# A nanobody against a GntR-family regulator

A leucine near the end of a helix was the hub of this site, touched by two loops of the starting nanobody. The target was a GntR-family transcriptional regulator from Hyphomicrobiales, possibly a single domain of it. Nothing was measured in a laboratory: the structures were predicted, and each outcome was judged from the model's score for the interface.

Target: MPLPGAEAASLYENAQDRAYQELRNWILYGPLKPGEMIRDIDVAELLGISRTPVREAIIRLTQEGLITVGKGRKSRVSVPDISRAADLYRVGAQMDAMAAQDALAHFGPEHLASLLSLNEQMDTETEPAALVALDLAFHNVFRQLAGPVLQEFLNLIEAELSRLERFAFGDAQIRSLTRGDHLAIIAAFKSGKPDAAGKAVMENWLNAWSRLSARLAEQKTSAQDA

Starting nanobody: QVQLQESGGGLVQPGGSLRLSCSASGSISSFDTLGWYRQALGKQRELVANILKSGSTYYIDSVKGRFTISRDNAKNMVYLQMNSLKPEDTAVYFCNAARMVTGSGFRVQRYWGQGTQVTVSS

In silico complex, binder last:
Amino acid sequence: MPLPGAEAASLYENAQDRAYQELRNWILYGPLKPGEMIRDIDVAELLGISRTPVREAIIRLTQEGLITVGKGRKSRVSVPDISRAADLYRVGAQMDAMAAQDALAHFGPEHLASLLSLNEQMDTETEPAALVALDLAFHNVFRQLAGPVLQEFLNLIEAELSRLERFAFGDAQIRSLTRGDHLAIIAAFKSGKPDAAGKAVMENWLNAWSRLSARLAEQKTSAQDA
Amino acid sequence: QVQLQESGGGLVQPGGSLRLSCSASGSISSFDTLGWYRQALGKQRELVANILKSGSTYYIDSVKGRFTISRDNAKNMVYLQMNSLKPEDTAVYFCNAARMVTGSGFRVQRYWGQGTQVTVSS
């Protein structure tokens, strides 16, 4: 039997957090598709909660780039836009490179072992959602060693990036190339040089964008908003 | 179509306990939300508790700590354990299953049982 405090917490959850997590999962992992209209009344009905916590959850998801609000305050699952994605990768690359540079002061053998282990796990994994989780875990090894403000900004863009990366990881060649990028990051951390770590992470992001943008171009005729 | 059948209702004294059961004619694992609603005489049907596919549970304030919702996917059963019953818990209790429908706009598809009477005598 769990501790009384832990059991009580699991039985009584913040309705806003419940709505946020469920909507986020529906957008990231399905069944909600890009462009799908979302009304707070339908979400509230499905979850059995009031509309207020649902509206607040939608606001959080809008700030994270997973929901867009159009004319007339109609909320929709955001549709990936190549211009926005390019900007997101450009900004994210800078922040993650900075996190890698900052991490070196606290980087040790246990972190190196984690990077190696996670990269090896990615080699045998084929499920895109699991690969996204492993890639995120890989970057979090050094991100967790950066300052809290930088971690907050990286966390804010994480969900939108994860959705984009899930699309990219459907290709076996992309998975192999990503492993190579990660080996360059590992080598840079082993060198102990902050500029090398930053550059290796930056290259990983630029390569990831190049691969994603190629796949988006292949599907632009089928990715139009309904 | 999924059919839902409630059982376990009845008459109980204040402070007593009842366990409601809901059997489904098909798999409950496909639904996004499973739950219990109640309707007291002259009042609108209200949610009591639900459990999501994720395992997350929600209870209205008046039943928190007294009622527990659970499910058994293998048996296609949904349960509501009701402890410390009060006269204001007197109502017809309905089992409910819901799933989201997407593609032409998000909407909710719901299935209802026939209800089982719970009476807490004063």
């Amino acid at each position: 039997m769990p501790l009384p405090g832990a059991e009580a917490a699991s039985l009584y959850e913040n309705a806003q957090d419940r709505a946020y997590q469920e909507l986020r999962n529906w957008i990231l992992y399905g069944p909600l598709k890009p462009g799908e209209m979302i009304r707070d009344i339908d979400v509230a009905e499905l979850l059995g909660i009031s509309r207020t916590p649902v509206r607040e959850a939608i606001i959080r998801l809008t700030q994270e780039g997973l929901i867009t609000v159009g004319k007339g305050r109609k909320s929709r699952v955001s549709v990936p836009d190549i211009s926005r994605a390019a900007d997101l990768y450009r900004v994210g690359a800078q922040m993650d490179a900075m996190a890698a540079q900052d991490a070196l002061a606290h980087f040790g053998p246990e972190h190196l072992a984690s990077l190696l282990s996670l990269n090896e796990q990615m080699d045998t994994e084929t499920e895109p959602a699991a690969l996204v989780a492993l890639d995120l875990a890989f970057h979090n090894v050094f991100r967790q060693l950066a300052g809290p403000v930088l971690q907050e900004f990286l966390n804010l863009i994480e969900a939108e990036l994860s959705r984009l990366e899930r699309f990219a990881f459907g290709d076996a060649q992309i998975r192999s190339l990503t492993r190579g990028d990660h080996l360059a990051i590992i080598a840079a951390f082993k060198s102990g040089k902050p500029d090398a770590a930053g550059k290796a992470v930056m290259e990983n992001w630029l390569n990831a964008w190049s691969r994603l943008s190629a796949r988006l171009a292949e599907q632009k005729t089928s990715a139009q908003d309904a | 179509q999924v059919q839902l059948q409630e059982s376990g209702g009845g008459l109980v004294q204040p402070g007593g306990s009842l366990r409601l059961s809901c059997s489904a004619s098909g798999s409950i694992s496909s639904f996004d939300t499973l739950g219990w609603y109640r309707q007291a005489l002259g009042k609108q049907r209200e949610l009591v508790a639900n459990i999501l596919k994720s395992g997350s549970t929600y209870y209205i304030d008046s039943v928190k700590g007294r009622f527990t919702i659970s499910r058994d996917n293998a048996k296609n059963m949904v349960y509501l354990q009701m402890n410390s019953l009060k006269p204001e818990d007197t109502a017809v209790y309905f089992c409910n299953a819901a799933r989201m429908v997407t593609g032409s706009g998000f909407r909710v598809q719901r299935y209802w049982g026939q209800g089982t009477q719970v009476t807490v005598s004063s």

Numbering ran sequentially along each chain and followed no antibody scheme. The hub, target L46, belonged to a nonpolar patch with W26, P31, L32, V43 and L47. Around it lay the target's helical R18, E22 and E45 and its loop residue E36. A script made every swap in the binder, always starting from the best design so far, the incumbent.

## CDR2 and the helix bearing R18 and E22

L52I+Y58A+S104Q was predicted to be tolerated, and the starting design stayed the incumbent. In CDR2, I52 kept the leucine's packing on target R18 and E22 but lost target L47. A58 gave up the tyrosine's contact with target I49 and only grazed R18, so the ring appeared dispensable. CDR3 position 104 remained marginal.

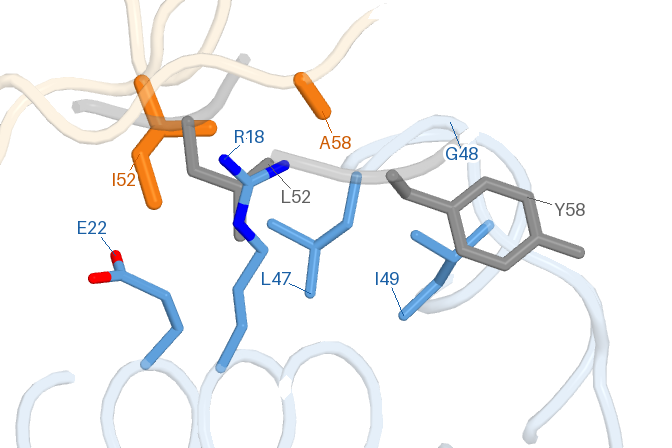
L52I and Y58A near target R18, E22, L47 and I49, with old side chains gray, new ones orange and target residues blue. Throughout, dashed lines are the polar contacts of just the one model drawn; the text goes by what most predictions agree on, which may be fewer bonds.

T33I+L52V+S104P was inferior by the score. In CDR1, I33 traded a hydrogen bond to the target's L46 backbone for packing on that residue and target L47, while binder D32 lost its contact. The shorter V52 reached only target E22, and P104 made no lasting contact. Thinner packing at 52 may have contributed, but no swap was isolated.

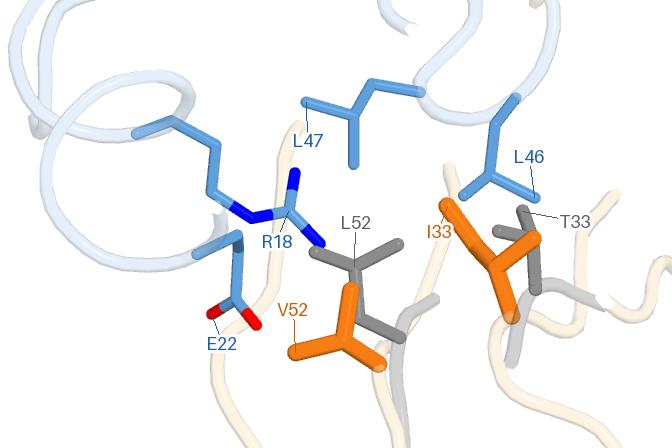
L52V and T33I beside target R18, E22, L46 and L47.

S56V+G103H+R110I was predicted to be severely damaging, and the model could not place the binder reliably. Previously, binder S56 had hydrogen-bonded to target R18, the G103 backbone to target E36, and R110 had formed a salt bridge with target E45. Isoleucine could not supply that charge, although any of the swaps could have been responsible.

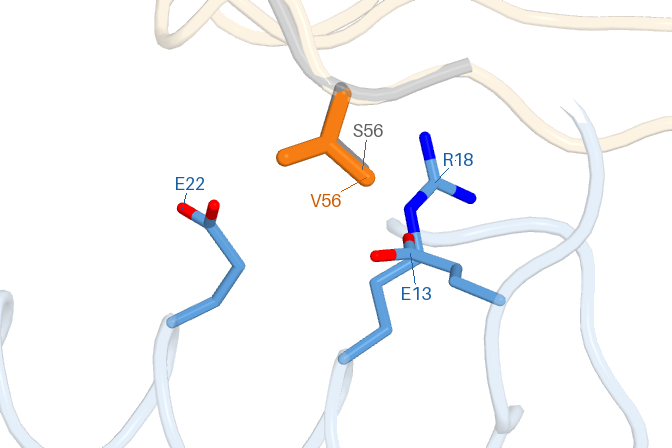
S56V near target E13, R18 and E22, with the variant laid onto the earlier design's pose.

I51W+S56Y left the score essentially unchanged and was not kept. Binder position 51 made no stable contact with either side chain. Y56 replaced the serine's hydrogen bonds to target R18 with packing on S10 and R18, and binder N50 also lost its bond to that arginine. These bonds therefore seemed replaceable.

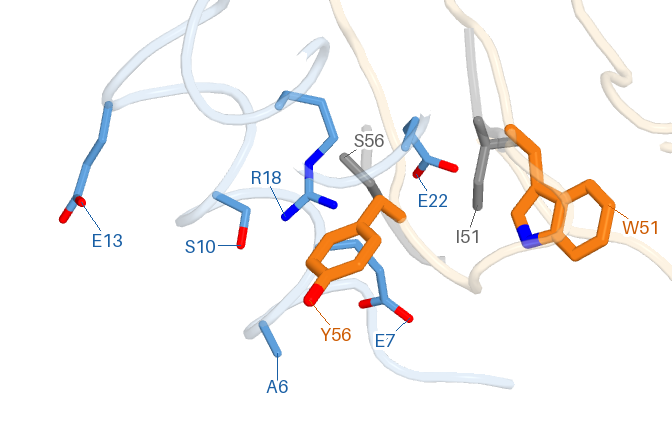
S56Y and I51W with target S10, E13, R18 and E22.

S56G+T57S+R110F proved far inferior by the score and yielded no trustworthy complex. Binder T57 had only brushed target S10, L11 and R18, and the bonds from S56 had already appeared replaceable. Suspicion thus fell on losing the R110 salt bridge to target E45, though added flexibility in CDR2 could not be excluded.

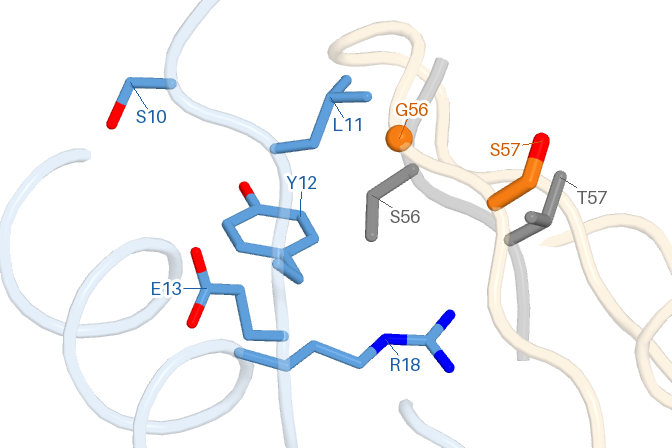
S56G and T57S near target S10, L11 and R18.

For L52Q+Y58W, the prediction was damaging. Q52 still packed on target R18 and E22 but no longer on target L47, and W58 covered R18 and I49 as tyrosine had. Binder S56 lost its bonds to R18, and D32 its packing on target L46. Several similar losses had been tolerated earlier, so the contacts did not fully explain the decline.

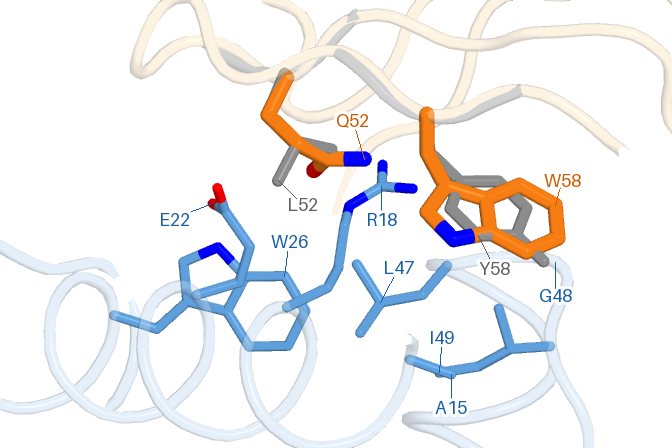
L52Q and Y58W with target R18, E22, L47 and I49, the old binder laid onto the new pose.

L52F+S54N+S56N was far inferior by the score, with the binder's placement uncertain. All three positions had faced the same target helix, with L52 against R18 and E22, S54 hydrogen-bonded to E22, and S56 bonded to R18. Enlarging them together may have crowded a close fit.

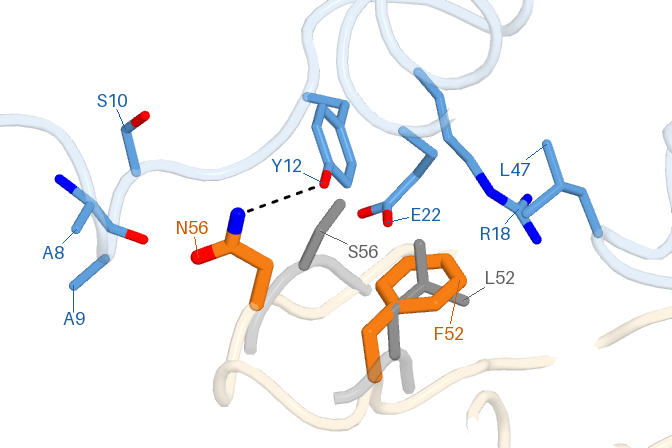
S56N and L52F near target R18, E22 and L47.

## CDR3 and the nonpolar patch

G103Y+F106K was predicted to be heavily damaging, and no dependable arrangement emerged. Binder F106 had rested on target L32, D42, V43 and L46, a largely nonpolar surface where burying lysine's charge would be costly. Tyrosine at 103 may also have disturbed the backbone shape that let glycine bond to target E36.

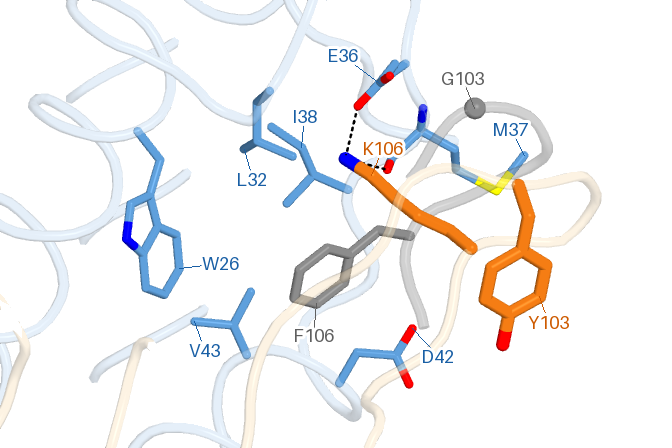
F106K and G103Y near target W26, L32, E36, D42 and V43.

T102N+V108T was inferior by the score. N102 left target E36 and only skimmed P31, and the neighboring binder G103 lost its backbone bond to E36. T108 gained a hydrogen bond to the target's D42 backbone and kept L46, but gave up the valine's packing on E45. The new bond apparently did not offset the losses.

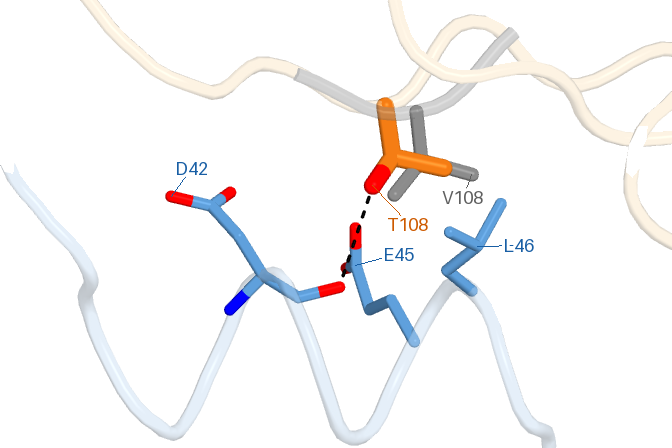
V108T beside target D42, E45 and L46.

## Target residues L46 to I49 and their surroundings

T33A+Y58E was superior by the score and became the incumbent. E58 formed a salt bridge with target R18, where tyrosine had merely packed, and still lay against I49. A33 exchanged its bond to the target's L46 backbone for packing, and binder N50 took over that bond. N50 and the S56 side chain stopped bonding to R18. Pairing the arginine with an acid was a plausible cause of the gain, but it was not separated from the smaller side chain at 33.

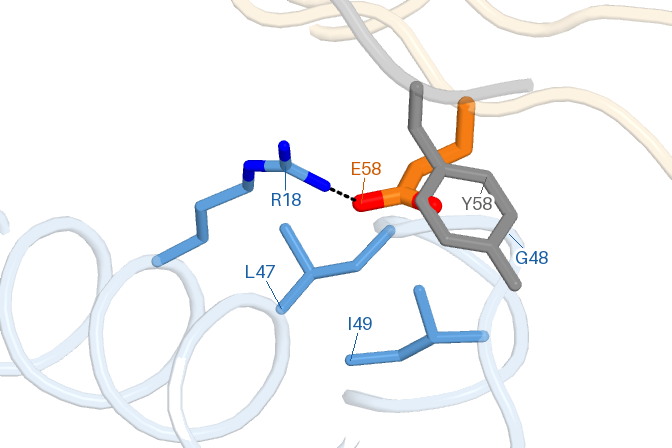
Y58E with target R18, L47, G48 and I49.

N50L+S54K+G105T was predicted to be strongly damaging. L50 packed on target L47 but could not reproduce the asparagine's hydrogen bonds to the L46 and L47 backbone. K54 lost the serine's bond to target E22 and formed no salt bridge, only brushing N25. In CDR3, T105 swapped a backbone bond to target E36 for packing on M37. Every swap thus removed hydrogen bonding, which scattered new contacts apparently could not replace.

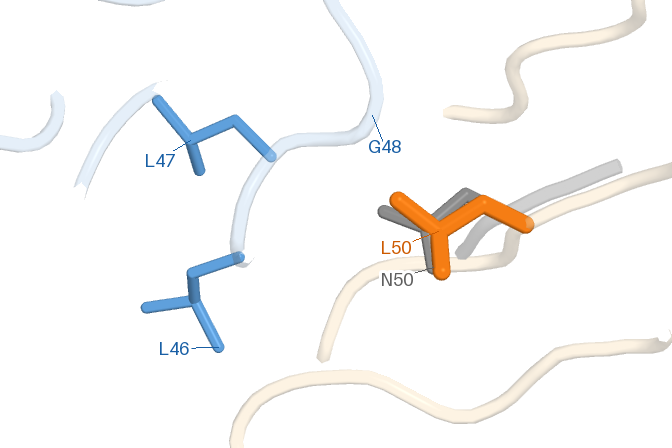
N50L beside target L46, L47 and G48.

L52K+S54N+G103K came out far inferior by the score, without a reliable model of the complex. Binder L52 had packed on target E22 and L47, S54 had bonded to E22, and G103 to E36. Adding lysines near these glutamates was not enough, suggesting that local fit mattered more than nominal charge pairing.

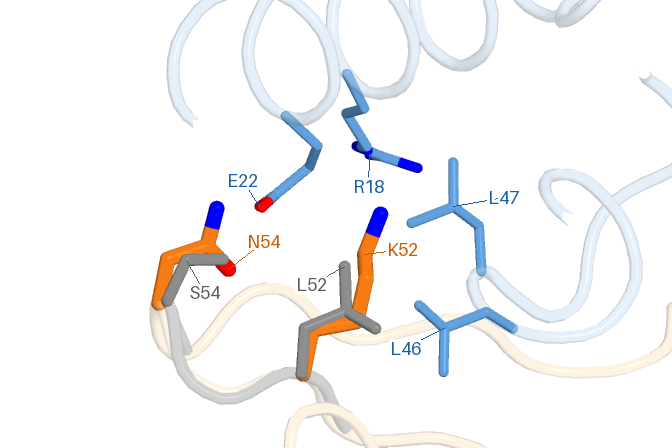
L52K and S54N near target R18, E22 and L47, with the variant laid onto the earlier design's pose.

With S54K+V108H, the predicted damage was large and the binder's position was left in doubt. The variant removed the serine that bonded to target E22 and put a bulkier, polar ring where valine had packed on target E45 and L46. Both positions may have needed compact side chains, but their effects could not be separated.

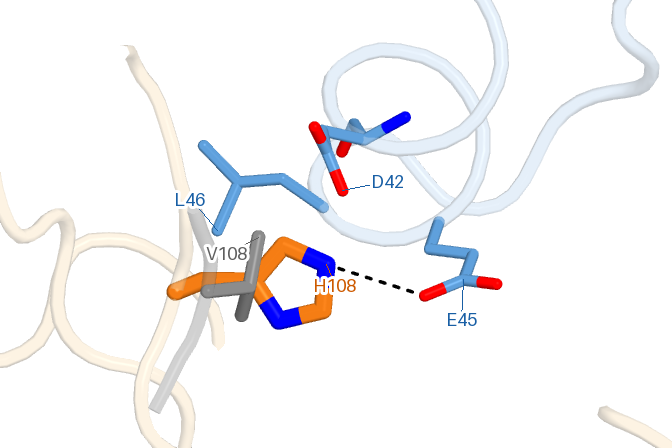
V108H near target D42, E45 and L46.

## CDR3 between W26 and E45

F31M+A98K+F106M was predicted to be advantageous and replaced the incumbent. K98 packed on target E45 and L46, whereas alanine had only grazed L46. M106 kept target L32, V43 and L46 and the backbone bonds to E36 and M37, and it reached W26 while releasing D42, which binder V108 picked up. CDR1 position 31 stayed out of steady contact, and binder R110 lost its bond to the E45 backbone. A flexible methionine and a longer side chain at 98 plausibly filled the patch better, though neither was tested alone.

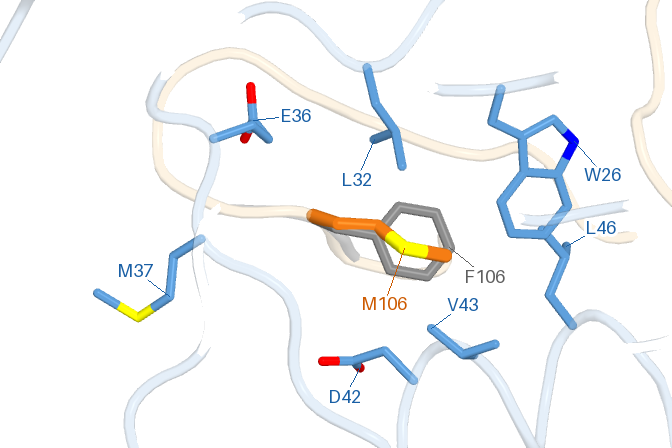
F106M among target W26, L32, E36, M37, D42, V43 and L46.

R99K+R110K was neutral by the score, so the incumbent stood. Binder position 99 had no persistent contact, and K110 preserved both the packing and the salt bridge with target E45. Binder K98 shifted from packing on E45 to bonding with its backbone. Given the earlier isoleucine and phenylalanine variants, positive charge seemed to be what mattered at 110.

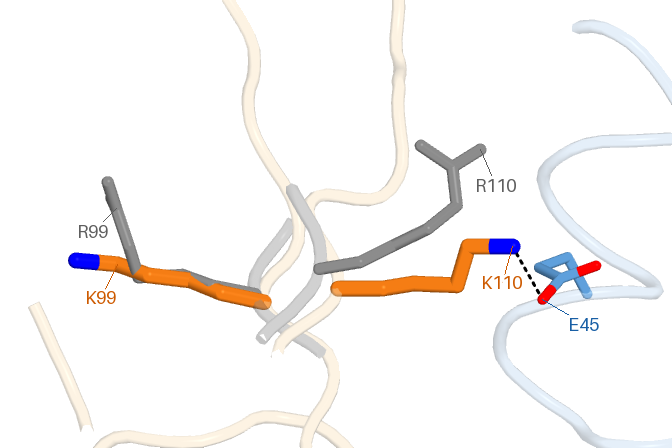
R110K and R99K with target E45.

R99K+Q109R was predicted to be tolerated and was not carried forward. Neither CDR3 position engaged the target steadily before or after, which probably explained why the added charge made no clear difference.

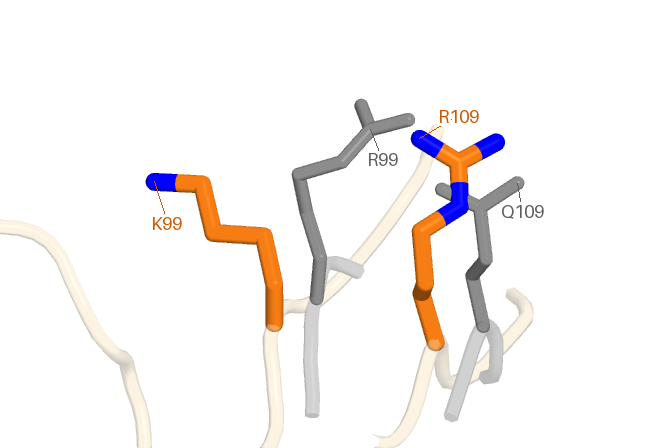
R99K and Q109R, with no target residue close enough to be drawn.

N50Y+E58Y+M100F was far inferior by the score, and the complex could not be modelled with confidence. It removed the N50 side chain that bonded to the target backbone and the E58 salt bridge to target R18. It also put a rigid ring where M100 had fitted against target W26, P31, L32 and L46. Tyrosine at 58 had been workable in the starting design, so the other two swaps were the likelier causes.

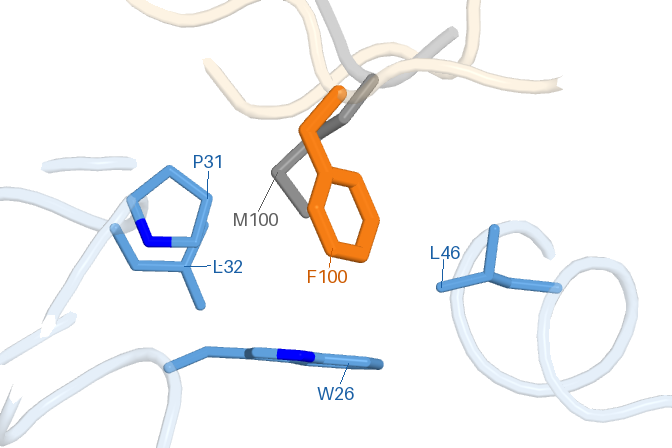
M100F near target W26, P31, L32 and L46.

## The assembled interface

The best design carried F31M+T33A+Y58E+A98K+F106M. It was far superior to the start by the score, although its predicted interface was only moderately confident and real binding remained unknown.

Final nanobody: QVQLQESGGGLVQPGGSLRLSCSASGSISSMDALGWYRQALGKQRELVANILKSGSTEYIDSVKGRFTISRDNAKNMVYLQMNSLKPEDTAVYFCNAKRMVTGSGMRVQRYWGQGTQVTVSS

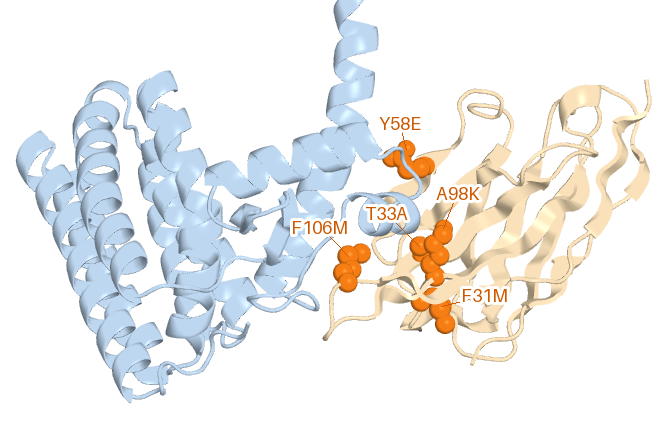
The whole final complex, with the target pale blue, the binder pale orange and side chains that differ from the start as orange spheres.

Because swaps were always combined, preferences at single positions were inferences. Over the target's W26, P31, L32, V43 and L46, the predictions favored flexible nonpolar side chains, with methionine at binder 100 and 106. Beside them, a compact valine at 108 and a long lysine at 98 packed along target E45 and L46. At the edges, they favored complementary charges: glutamate at binder 58 for target R18, and arginine or lysine at 110 for target E45.

The predictions also favored asparagine at binder 50 for the target's L46 and L47 backbone, serine at 54 for target E22, leucine or isoleucine at 52, and alanine at 33. Glycines at 103 and 105 appeared to suit backbone bonding to target E36, whereas positions 51, 99 and 109 accepted the changes tried. The swaps to avoid, by these predictions, were larger side chains at binder 50, 54 and 103, a charge at 106, polar residues at 108, and loss of the positive charge facing target E45.